Q: The target is the molybdopterin synthase sulfur carrier subunit: MKIELKFFASVREALGVASETVTVPDGVATVGDVRAWLRARGGAWADTLAEGRALRMACNHTMTDAGTRITEGCEVAFFPPVTGG

The starting binder is a nanobody, numbered sequentially along its chain: QVQLVESGGGLVQTGDSLRLSCAASGRTSSISYMGWFRQAPGKERELVAAIIVAEDYPYYADFAKGRFTISRDNAKNMLYLRMSSLKPEDTAVYYCAATDSSDGFDEDGEDNYWGQGTQVTVSS

A model of the two together, with the target as the first chain:
């Protein structure tokens, strides 16, 4: 399954990557699975996308959560959250 | 310092469309995010839609998907929210918000710039 990745703001700065087209493995089915799969790259990816780190996720410009399923050609974005303090 | 002034609210009927405007003035060149929040009586303020300014990337709350469109006019420092297929559940005070933080909006609101709000009332 091929998807488009986007990274914005401080996430983009930390990773050094604004966008990437990827083919995800068959076991990667949700936005949360994509985040975990990217985290496995290690280094800045492990730190920036860490499970406990508050990040906003969007699928095709709609704020979403880890449980949302991805589809062929969809856009998944990661960026800083709307959080308190 | 940034000042934000909303306009375009009012009383409309279910199914109507409405366009909110927000004029930004002051030190606007450092703004990283602009967006719209809403607060219904007895509820917490919630994000409706926002734009990451440097990337010109809009994003939406799930309830806004397919019905609301956020846009910005850089030359005029204006932020817009076009709302269609309005429902009584959309009744709220709508606030324009901005932040100069690359880490996004502050949900507590303390570090954000806020407008005064504009009332949108959708009758059944």
């Amino acid at each position: 399954m091929k998807i488009e990745l986007k990274f914005f703001a401080s996430v983009r700065e930390a990773l050094g990557v604004a966008s990437e087209t990827v083919t995800v493995p068959d076991g990667v089915a949700t936005v949360g699975d994509v985040r975990a799969w990217l985290r496995a790259r290690g280094g800045a990816w492990a730190d920036t996308l860490a499970e406990g780190r508050a990040l906003r996720m969007a699928c095709n410009h709609t704020m979403t959560d880890a449980g949302t399923r991805i589809t062929e050609g969809c856009e998944v974005a990661f960026f800083p959250p709307v959080t308190g303090g | 310092q940034v000042q934000l002034v909303e306009s375009g609210g009012g009383l409309v009927q279910t199914g109507d469309s409405l366009r909110l405007s927000c004029a930004a003035s002051g030190r606007t060149s450092s703004i990283s995010y602009m967006g719209w929040f809403r607060q219904a009586p007895g509820k917490e303020r919630e994000l409706v839609a926002a734009i990451i300014v440097a990337e010109d990337y809009p994003y939406y709350a799930d309830f806004a998907k397919g019905r609301f469109t956020i846009s910005r006019d850089n030359a005029k420092n204006m932020l817009y929210l076009r709302m269609s297929s309005l429902k009584p559940e959309d009744t709220a005070v709508y606030y324009c918000a901005a932040t100069d933080s690359s880490d996004g909006f502050d949900e507590d609101g303390e570090d954000n710039y806020w407008g005064q709000g504009t009332q949108v009332t959708v009758s059944s």

What is the site like?

A: The target's strands carry F8, A77 and F79, along with the charged R56 and E75. Its helices contribute S10, V11, R12, A14 and T48, and its loops supply R53, the stretch from N60 to M63, and the tail from P80 to G85. All structures and binding effects here are computed, not measured. The starting nanobody, our first baseline, has no reliable placement on the target.

Q: What happens with Y to I at binder position 33, Y to D at 59 and D to Q at 108?

A: Predicted affinity falls. The variant alters all three CDR loops and removes two aromatic rings, but neither design docks convincingly, so contacts cannot explain the loss. The baseline stays.

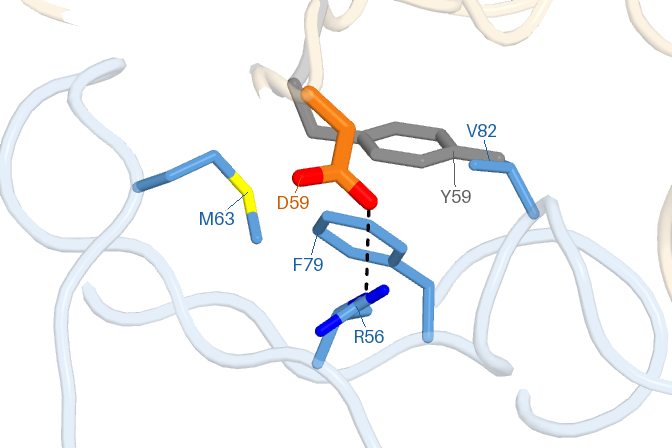
Y to D at 59 near target R56, M63, F79 and V82, with the old binder laid onto the new pose (old side chain gray, new orange, target residues blue). Only one of the repeated predictions is pictured each time, with dashes for its possible hydrogen bonds; the text goes by what most predictions agree on, which may be fewer bonds.

Q: And Y to W at position 33, I to D at 52 and D to G at 106?

A: These are expected to hurt and are dropped. CDR1 gains bulk, CDR2 trades a hydrophobic side chain for a charge, and CDR3 gains a flexible glycine. The pose remains too uncertain to show a cause.

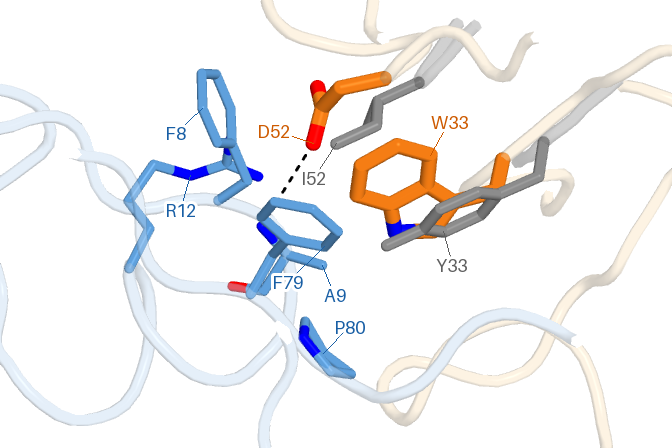
Y to W at 33 and I to D at 52, with target F8, R12 and F79.

Q: What about S to D at position 102 alone?

A: It is predicted to be harmless, with no real gain. The extra negative charge in CDR3 leaves the placement unresolved, and the starting sequence remains the baseline.

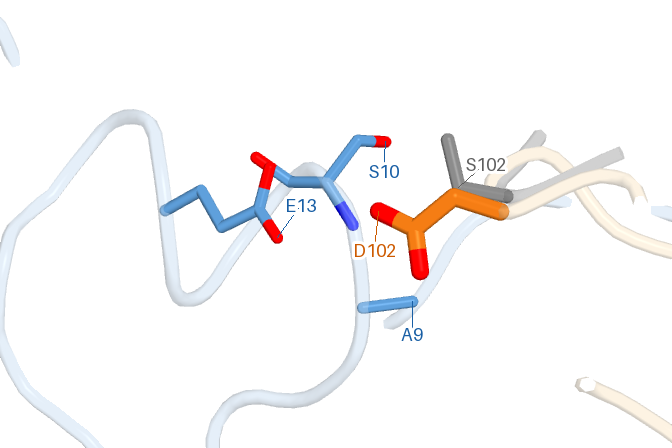
S to D at 102, with target A9, S10 and E13.

Q: Suppose S to D at position 102 comes with S to D at 32 and D to S at 100?

A: Predicted affinity is about unchanged. Redistributing serines and aspartates across CDR1 and CDR3 yields no dependable pose, and nothing is kept.

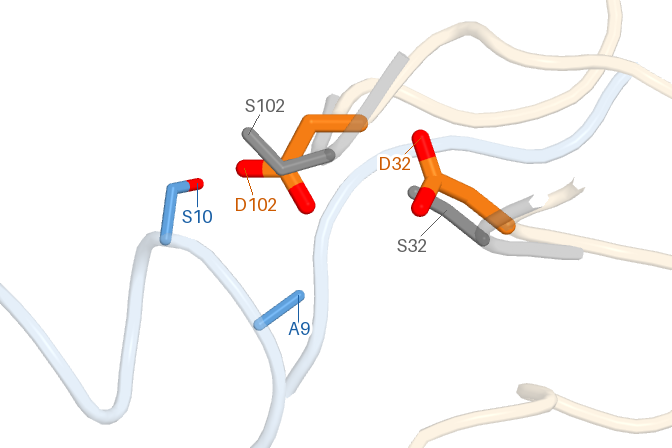
S to D at 102 and at 32, with target A9 and S10.

Q: And S to D at position 102 with E to D at 55?

A: That pair gives a predicted gain and becomes the baseline. A defined pose appears, with binder D55 resting against target F8, forming a salt bridge with R12 and hydrogen bonding to the backbone of A9. Binder D102 lies near the like charge of target E13. Since that substitution alone changes little, the gain points to position 55, where the shorter acid may hold its charge in place with less flexibility.

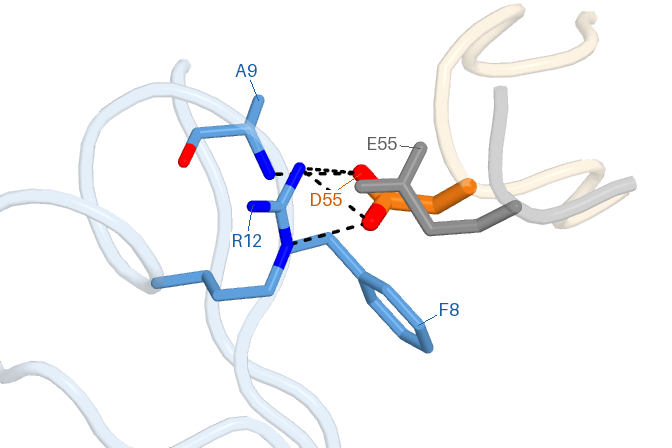
E to D at 55, with target F8, A9 and R12.

Q: From there, what do Y to W at position 57, D to N at 103 and F to L at 105 do?

A: Predicted affinity rises, and all three carry forward. Binder W57 keeps the tyrosine's contacts with target F8, H61 and F79, reaches A77 as well, and hydrogen bonds to E75. An indole plausibly suits this patch by offering a broad face and an NH donor.

Binder N103 trades a hydrogen bond to target S10 for packing against T83. Binder L105 only grazes the target, giving up packing on V82 and a backbone hydrogen bond to T83. Binder D55 also loses its bond to target A9. The tryptophan looks like the main benefit, but it is not tested alone.

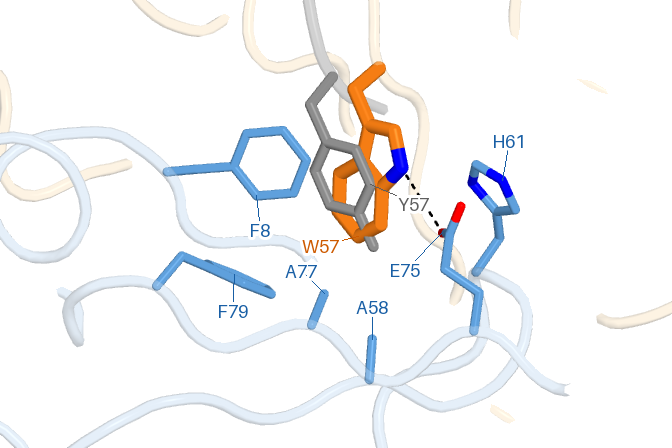
Y to W at 57, with target F8, H61, E75, A77 and F79.

Q: How about Y to P at position 33, Y to N at 59 and G to S at 104?

A: The predicted loss is large, so the baseline holds. No reliable pose survives. Binder Y59 lies against target M63 and F79 in the baseline, and asparagine may cover them poorly. Binder positions 33 and 104 hardly meet the target, but adding proline or removing glycine could distort their loops.

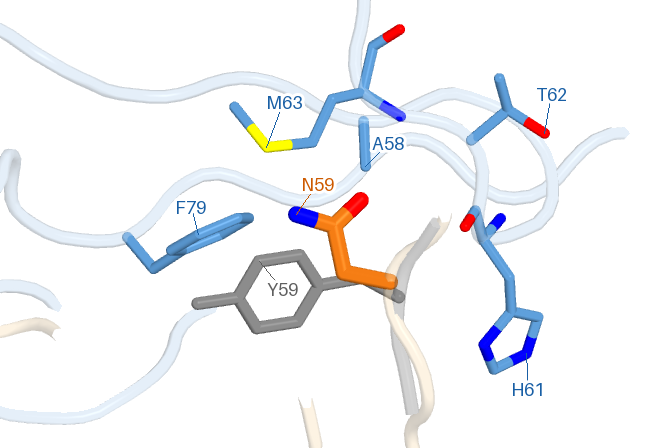
Y to N at 59, laid onto the earlier pose, with target H61, M63 and F79.

Q: What of W to E at position 57 with L to I at 105?

A: This pair is predicted to be very harmful and is discarded. The binder no longer has a clear placement. Glutamate removes the ring covering target F8, H61 and F79 and would bring a negative charge near E75. That seems a likelier cause than the change at the lightly engaged binder position 105.

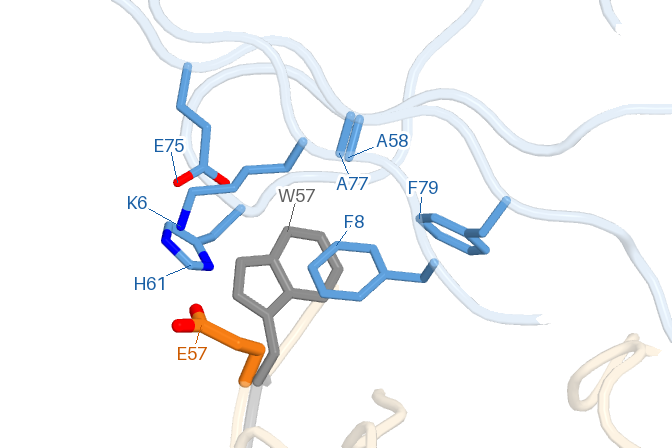
W to E at 57, with target F8, H61, E75 and F79.

Q: And D to Q at position 55, with D to E at both 106 and 111?

A: Predicted affinity falls sharply, leaving the baseline in place. The pose becomes uncertain. Neutral glutamine cannot preserve the salt bridge from binder D55 to target R12, which may matter more than lengthening two acids that merely brush the target's tail.

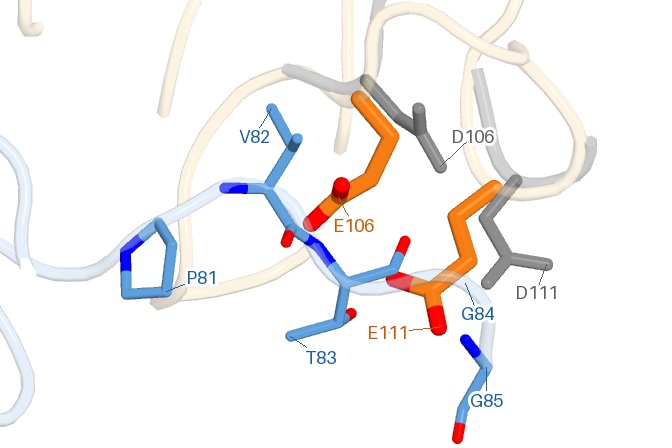
D to E at 106 and 111, laid onto the earlier pose, with target P81 through G85.

Q: What if we make D to E at position 55, W to Y at 57 and N to D at 103?

A: The predicted effect is strongly negative, and these reversions are not kept. Binder E55 still meets target F8 and R12, so the contacts show no penalty there. Binder Y57 retains target F8 and H61 but loses A77, F79 and the bond to E75, while binder D103 stops packing against target T83. Reduced coverage of the strands may explain part of the loss.

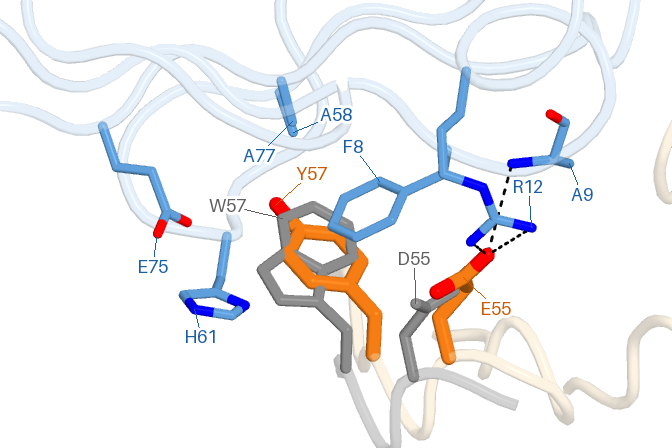
W to Y at 57 and D to E at 55, with target F8, R12, H61 and E75.

Q: What does D to I at position 111 do by itself?

A: It is predicted to be helpful and joins the baseline. Where the aspartate only skims target T83, isoleucine packs against V82, a sensible hydrophobic match. The pose shifts too. Binder Y33 settles on target V82, binder E107 forms a salt bridge with target R53, and binder G109 bonds backbone to backbone with target T83, although binder N103 loses its packing there. The gain belongs to this substitution, but may come partly through that rearrangement.

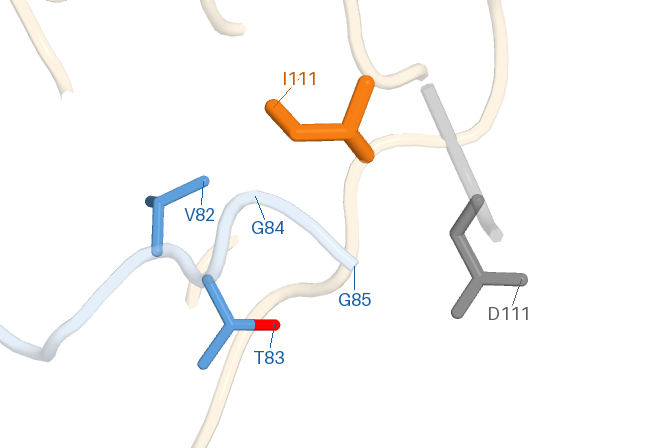
D to I at 111, with target V82 through G85.

Q: Now L to F at position 105, E to A at 107 and D to S at 108?

A: Together they bring a predicted loss and are set aside. Binder F105 gains packing on target A9, P80 and V82, but binder A107 and S108 make no lasting contact, and the salt bridge to target R53 disappears. The added packing apparently fails to make up for what is removed.

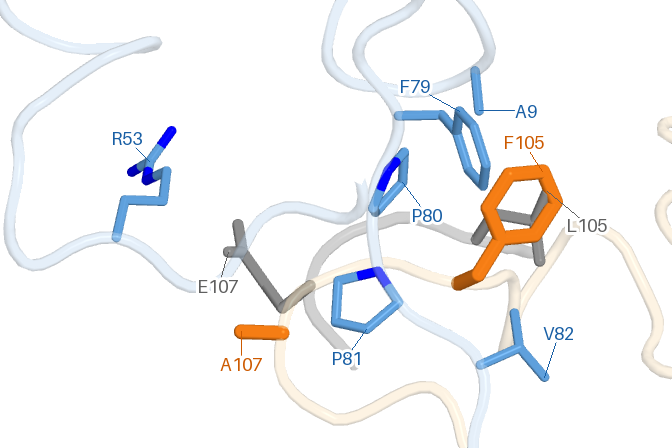
L to F at 105 and E to A at 107, with target A9, R53, P80 and V82.

Q: How does the variant with Y to K at position 33, I to A at 52 and L to G at 105 fare?

A: Those substitutions are expected to hurt badly, so none is retained. The docking is no longer trustworthy. In the baseline, binder Y33 covers target V82 and binder I52 covers target F8 and F79. A charged lysine and a small alanine probably serve those nonpolar surfaces poorly, and glycine may loosen CDR3.

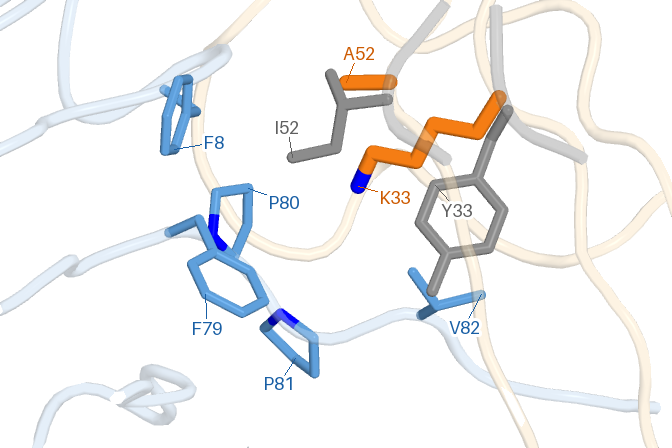
Y to K at 33 and I to A at 52, with target F8, F79 and V82.

Q: And Y to F at position 33, Y to S at 59 and E to D at 107?

A: The predicted effect is positive, making this the baseline. Binder F33 stays on target V82 without needing a hydroxyl. Binder S59 keeps target M63 but releases H61 and F79, and binder D107 gives up the salt bridge to target R53.

Those local losses do not explain a gain, which may arise elsewhere. Target R53 now pairs with binder D106, and binder L105 nestles against target S10 and its helical neighbours. In the binder's framework, F37 meets target T83 and K65 hydrogen bonds to target T62, though binder I111 no longer packs against target V82. No single substitution can take the credit.

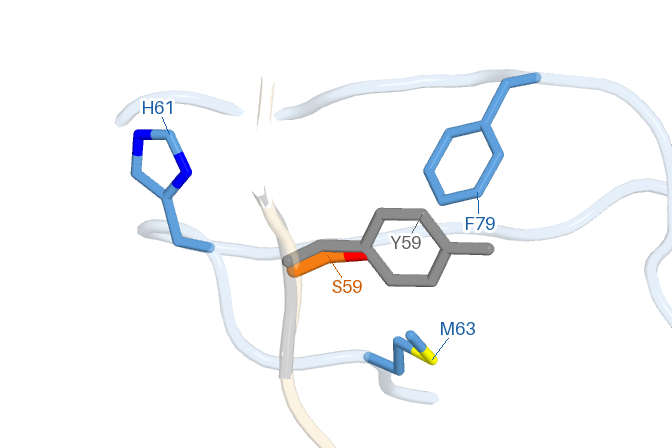
Y to S at 59, with target H61, M63 and F79.

Q: What follows from D to T at position 100, D to Q at 106 and G to S at 109?

A: A large predicted loss follows, and the baseline stands. Binder position 100 has no stable contact either way. Binder Q106 lies against target R56 instead of pairing with R53, and binder S109 loses the glycine's backbone bonds to target T83. The pose moves, taking binder F37 off the tail. Glycine may permit a backbone shape that serine disfavors, though the lost charge could matter as much.

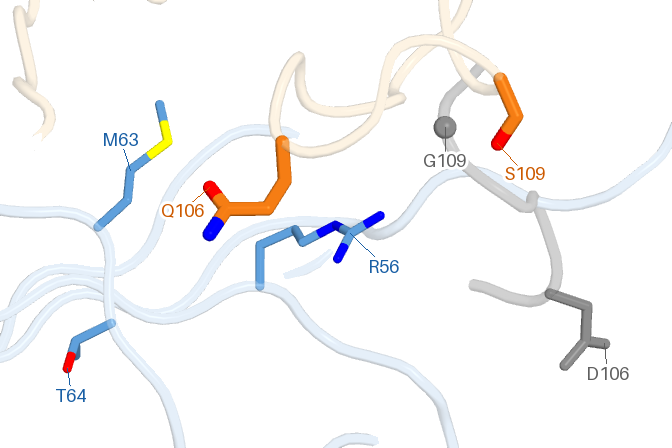
D to Q at 106 and G to S at 109, with the old binder laid onto the new pose, near target R56, M63 and T64.

Q: What about W to Y at position 57, L to F at 105 and D to Q at 106?

A: Predicted affinity falls steeply, and the variant is dropped. Binder Y57 keeps a bond to target E75 but loses F79. Binder F105 goes to target P81 and V82, abandoning the leucine's niche among S10, V11, A14, T48 and R53, perhaps because a rigid ring fits it poorly. The salt bridge to target R53 also goes, as do backbone bonds from binder residues 109 to 111 to target T83.

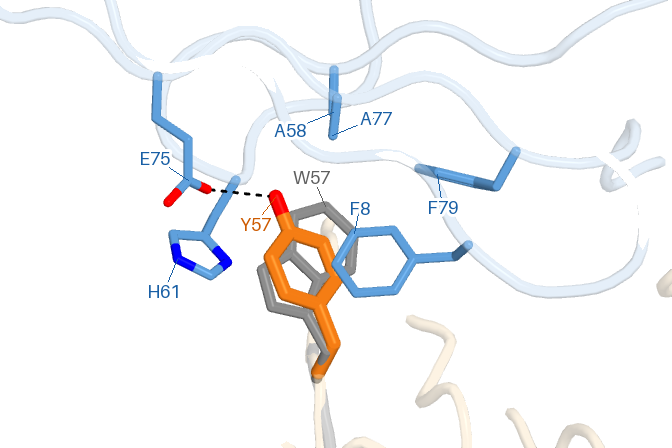
W to Y at 57, with target F8, H61, E75, A77 and F79.

Q: And S to F at position 29, D to Q at 106 and I to D at 111?

A: This set is predicted to be severely harmful and is not adopted. Binder F29, like the serine, finds no steady partner. Binder Q106 exchanges the salt bridge with target R53 for a hydrogen bond to T83, while binder D111 loses its backbone bond to that threonine. In the shifted pose, binder L105 leaves target S10 and V11. This fits the earlier preference for isoleucine at 111, without separating it from the effect at 106.

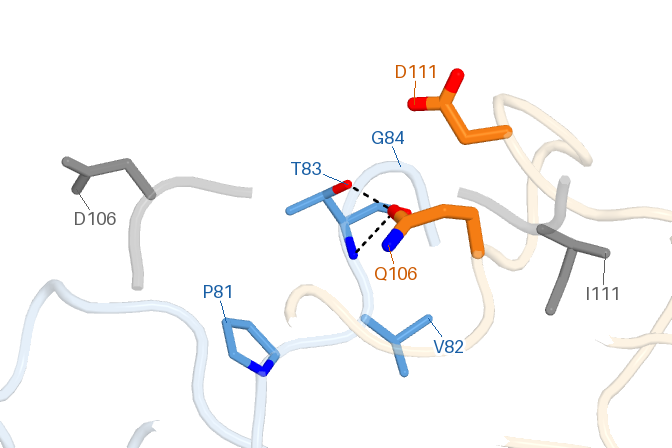
D to Q at 106 and I to D at 111, with the old binder laid onto the new pose, near target P81 through G84.

Q: Suppose we take D to I at position 55, L to W at 105 and D to I at 107?

A: They are expected to hurt greatly, so the baseline is unchanged. No credible pose remains. Binder I55 cannot form a salt bridge with target R12, and tryptophan may be too bulky for the leucine's place by the helices. Binder D107 has only a glancing contact with target P81 to lose.

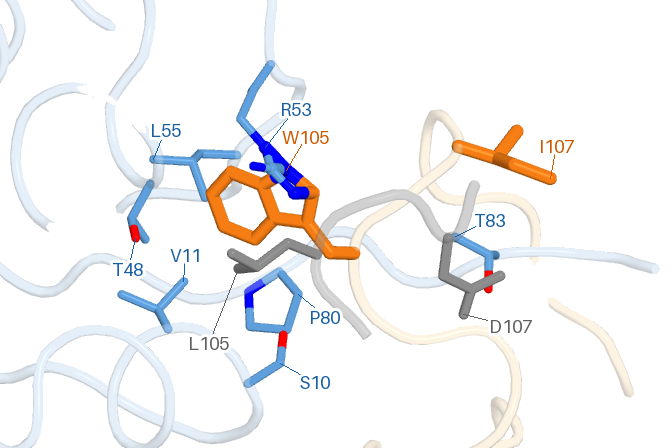
L to W at 105 and D to I at 107, with target S10, V11, T48 and R53.

Q: And D to M at position 55, P to W at 58 and L to E at 105?

A: The result is a heavy predicted loss, and nothing carries forward. With no dependable pose, the reasons are inferred from the baseline. Methionine removes the charge facing target R12, replacing binder P58 may disturb its packing and backbone bond with target H61, and glutamate would put a charge beside target V11 and A14.

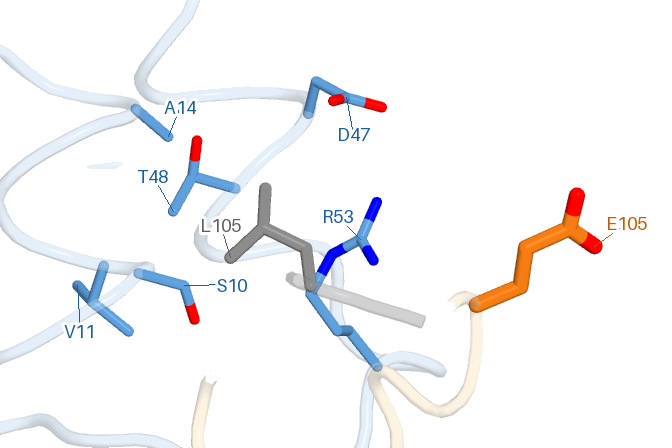
L to E at 105, laid onto the earlier pose, with target S10, V11, A14, D47, T48 and R53.

Q: Which design comes out best overall?

A: The current baseline does, with a large predicted gain over the start and a confidently modelled interface. Its substituted residues are F33, D55, W57, S59, D102, N103, L105, D107 and I111, and its sequence is: QVQLVESGGGLVQTGDSLRLSCAASGRTSSISFMGWFRQAPGKERELVAAIIVADDWPSYADFAKGRFTISRDNAKNMLYLRMSSLKPEDTAVYYCAATDSDNGLDDDGEINYWGQGTQVTVSS

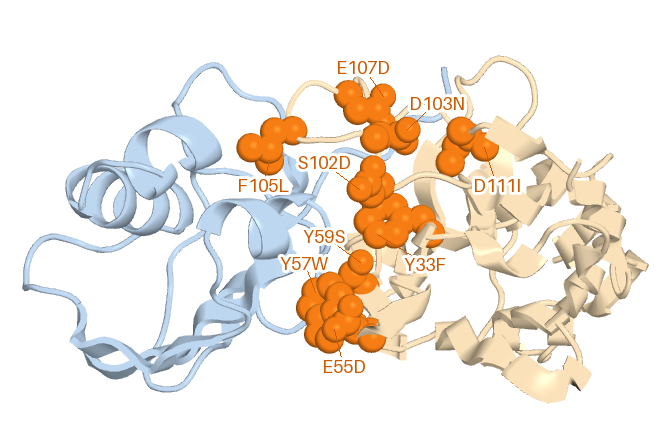
The whole final complex, with the target pale blue, the binder pale orange and side chains that differ from the start as orange spheres.

Q: So what does this target want from a binder?

A: The predictions favor hydrophobic cover for target F8 and F79, supplied by binder I52 and W57, with the tryptophan also bonding to target E75. They favor an acid facing each of target R12 and R53, here binder D55 and D106. A leucine at binder position 105 suits the helical niche, and an aromatic ring at 33 suits target V82, while position 59 can be small.

The modelled interface also relies on backbone hydrogen bonds, from binder P58 and Y60 to the target's H61 to M63 stretch and from binder residues 109 to 111 to target T83. There the predictions favor keeping glycine at 109 and choosing isoleucine over aspartate at 111, with framework residues F37 and W114 lying against the target's tail.

They disfavor variants that neutralize binder position 55 or 106, shrink 52 or 57, or put an aromatic ring or a charge at 105. Most of those substitutions appear only in combination, so each individual warning remains an inference.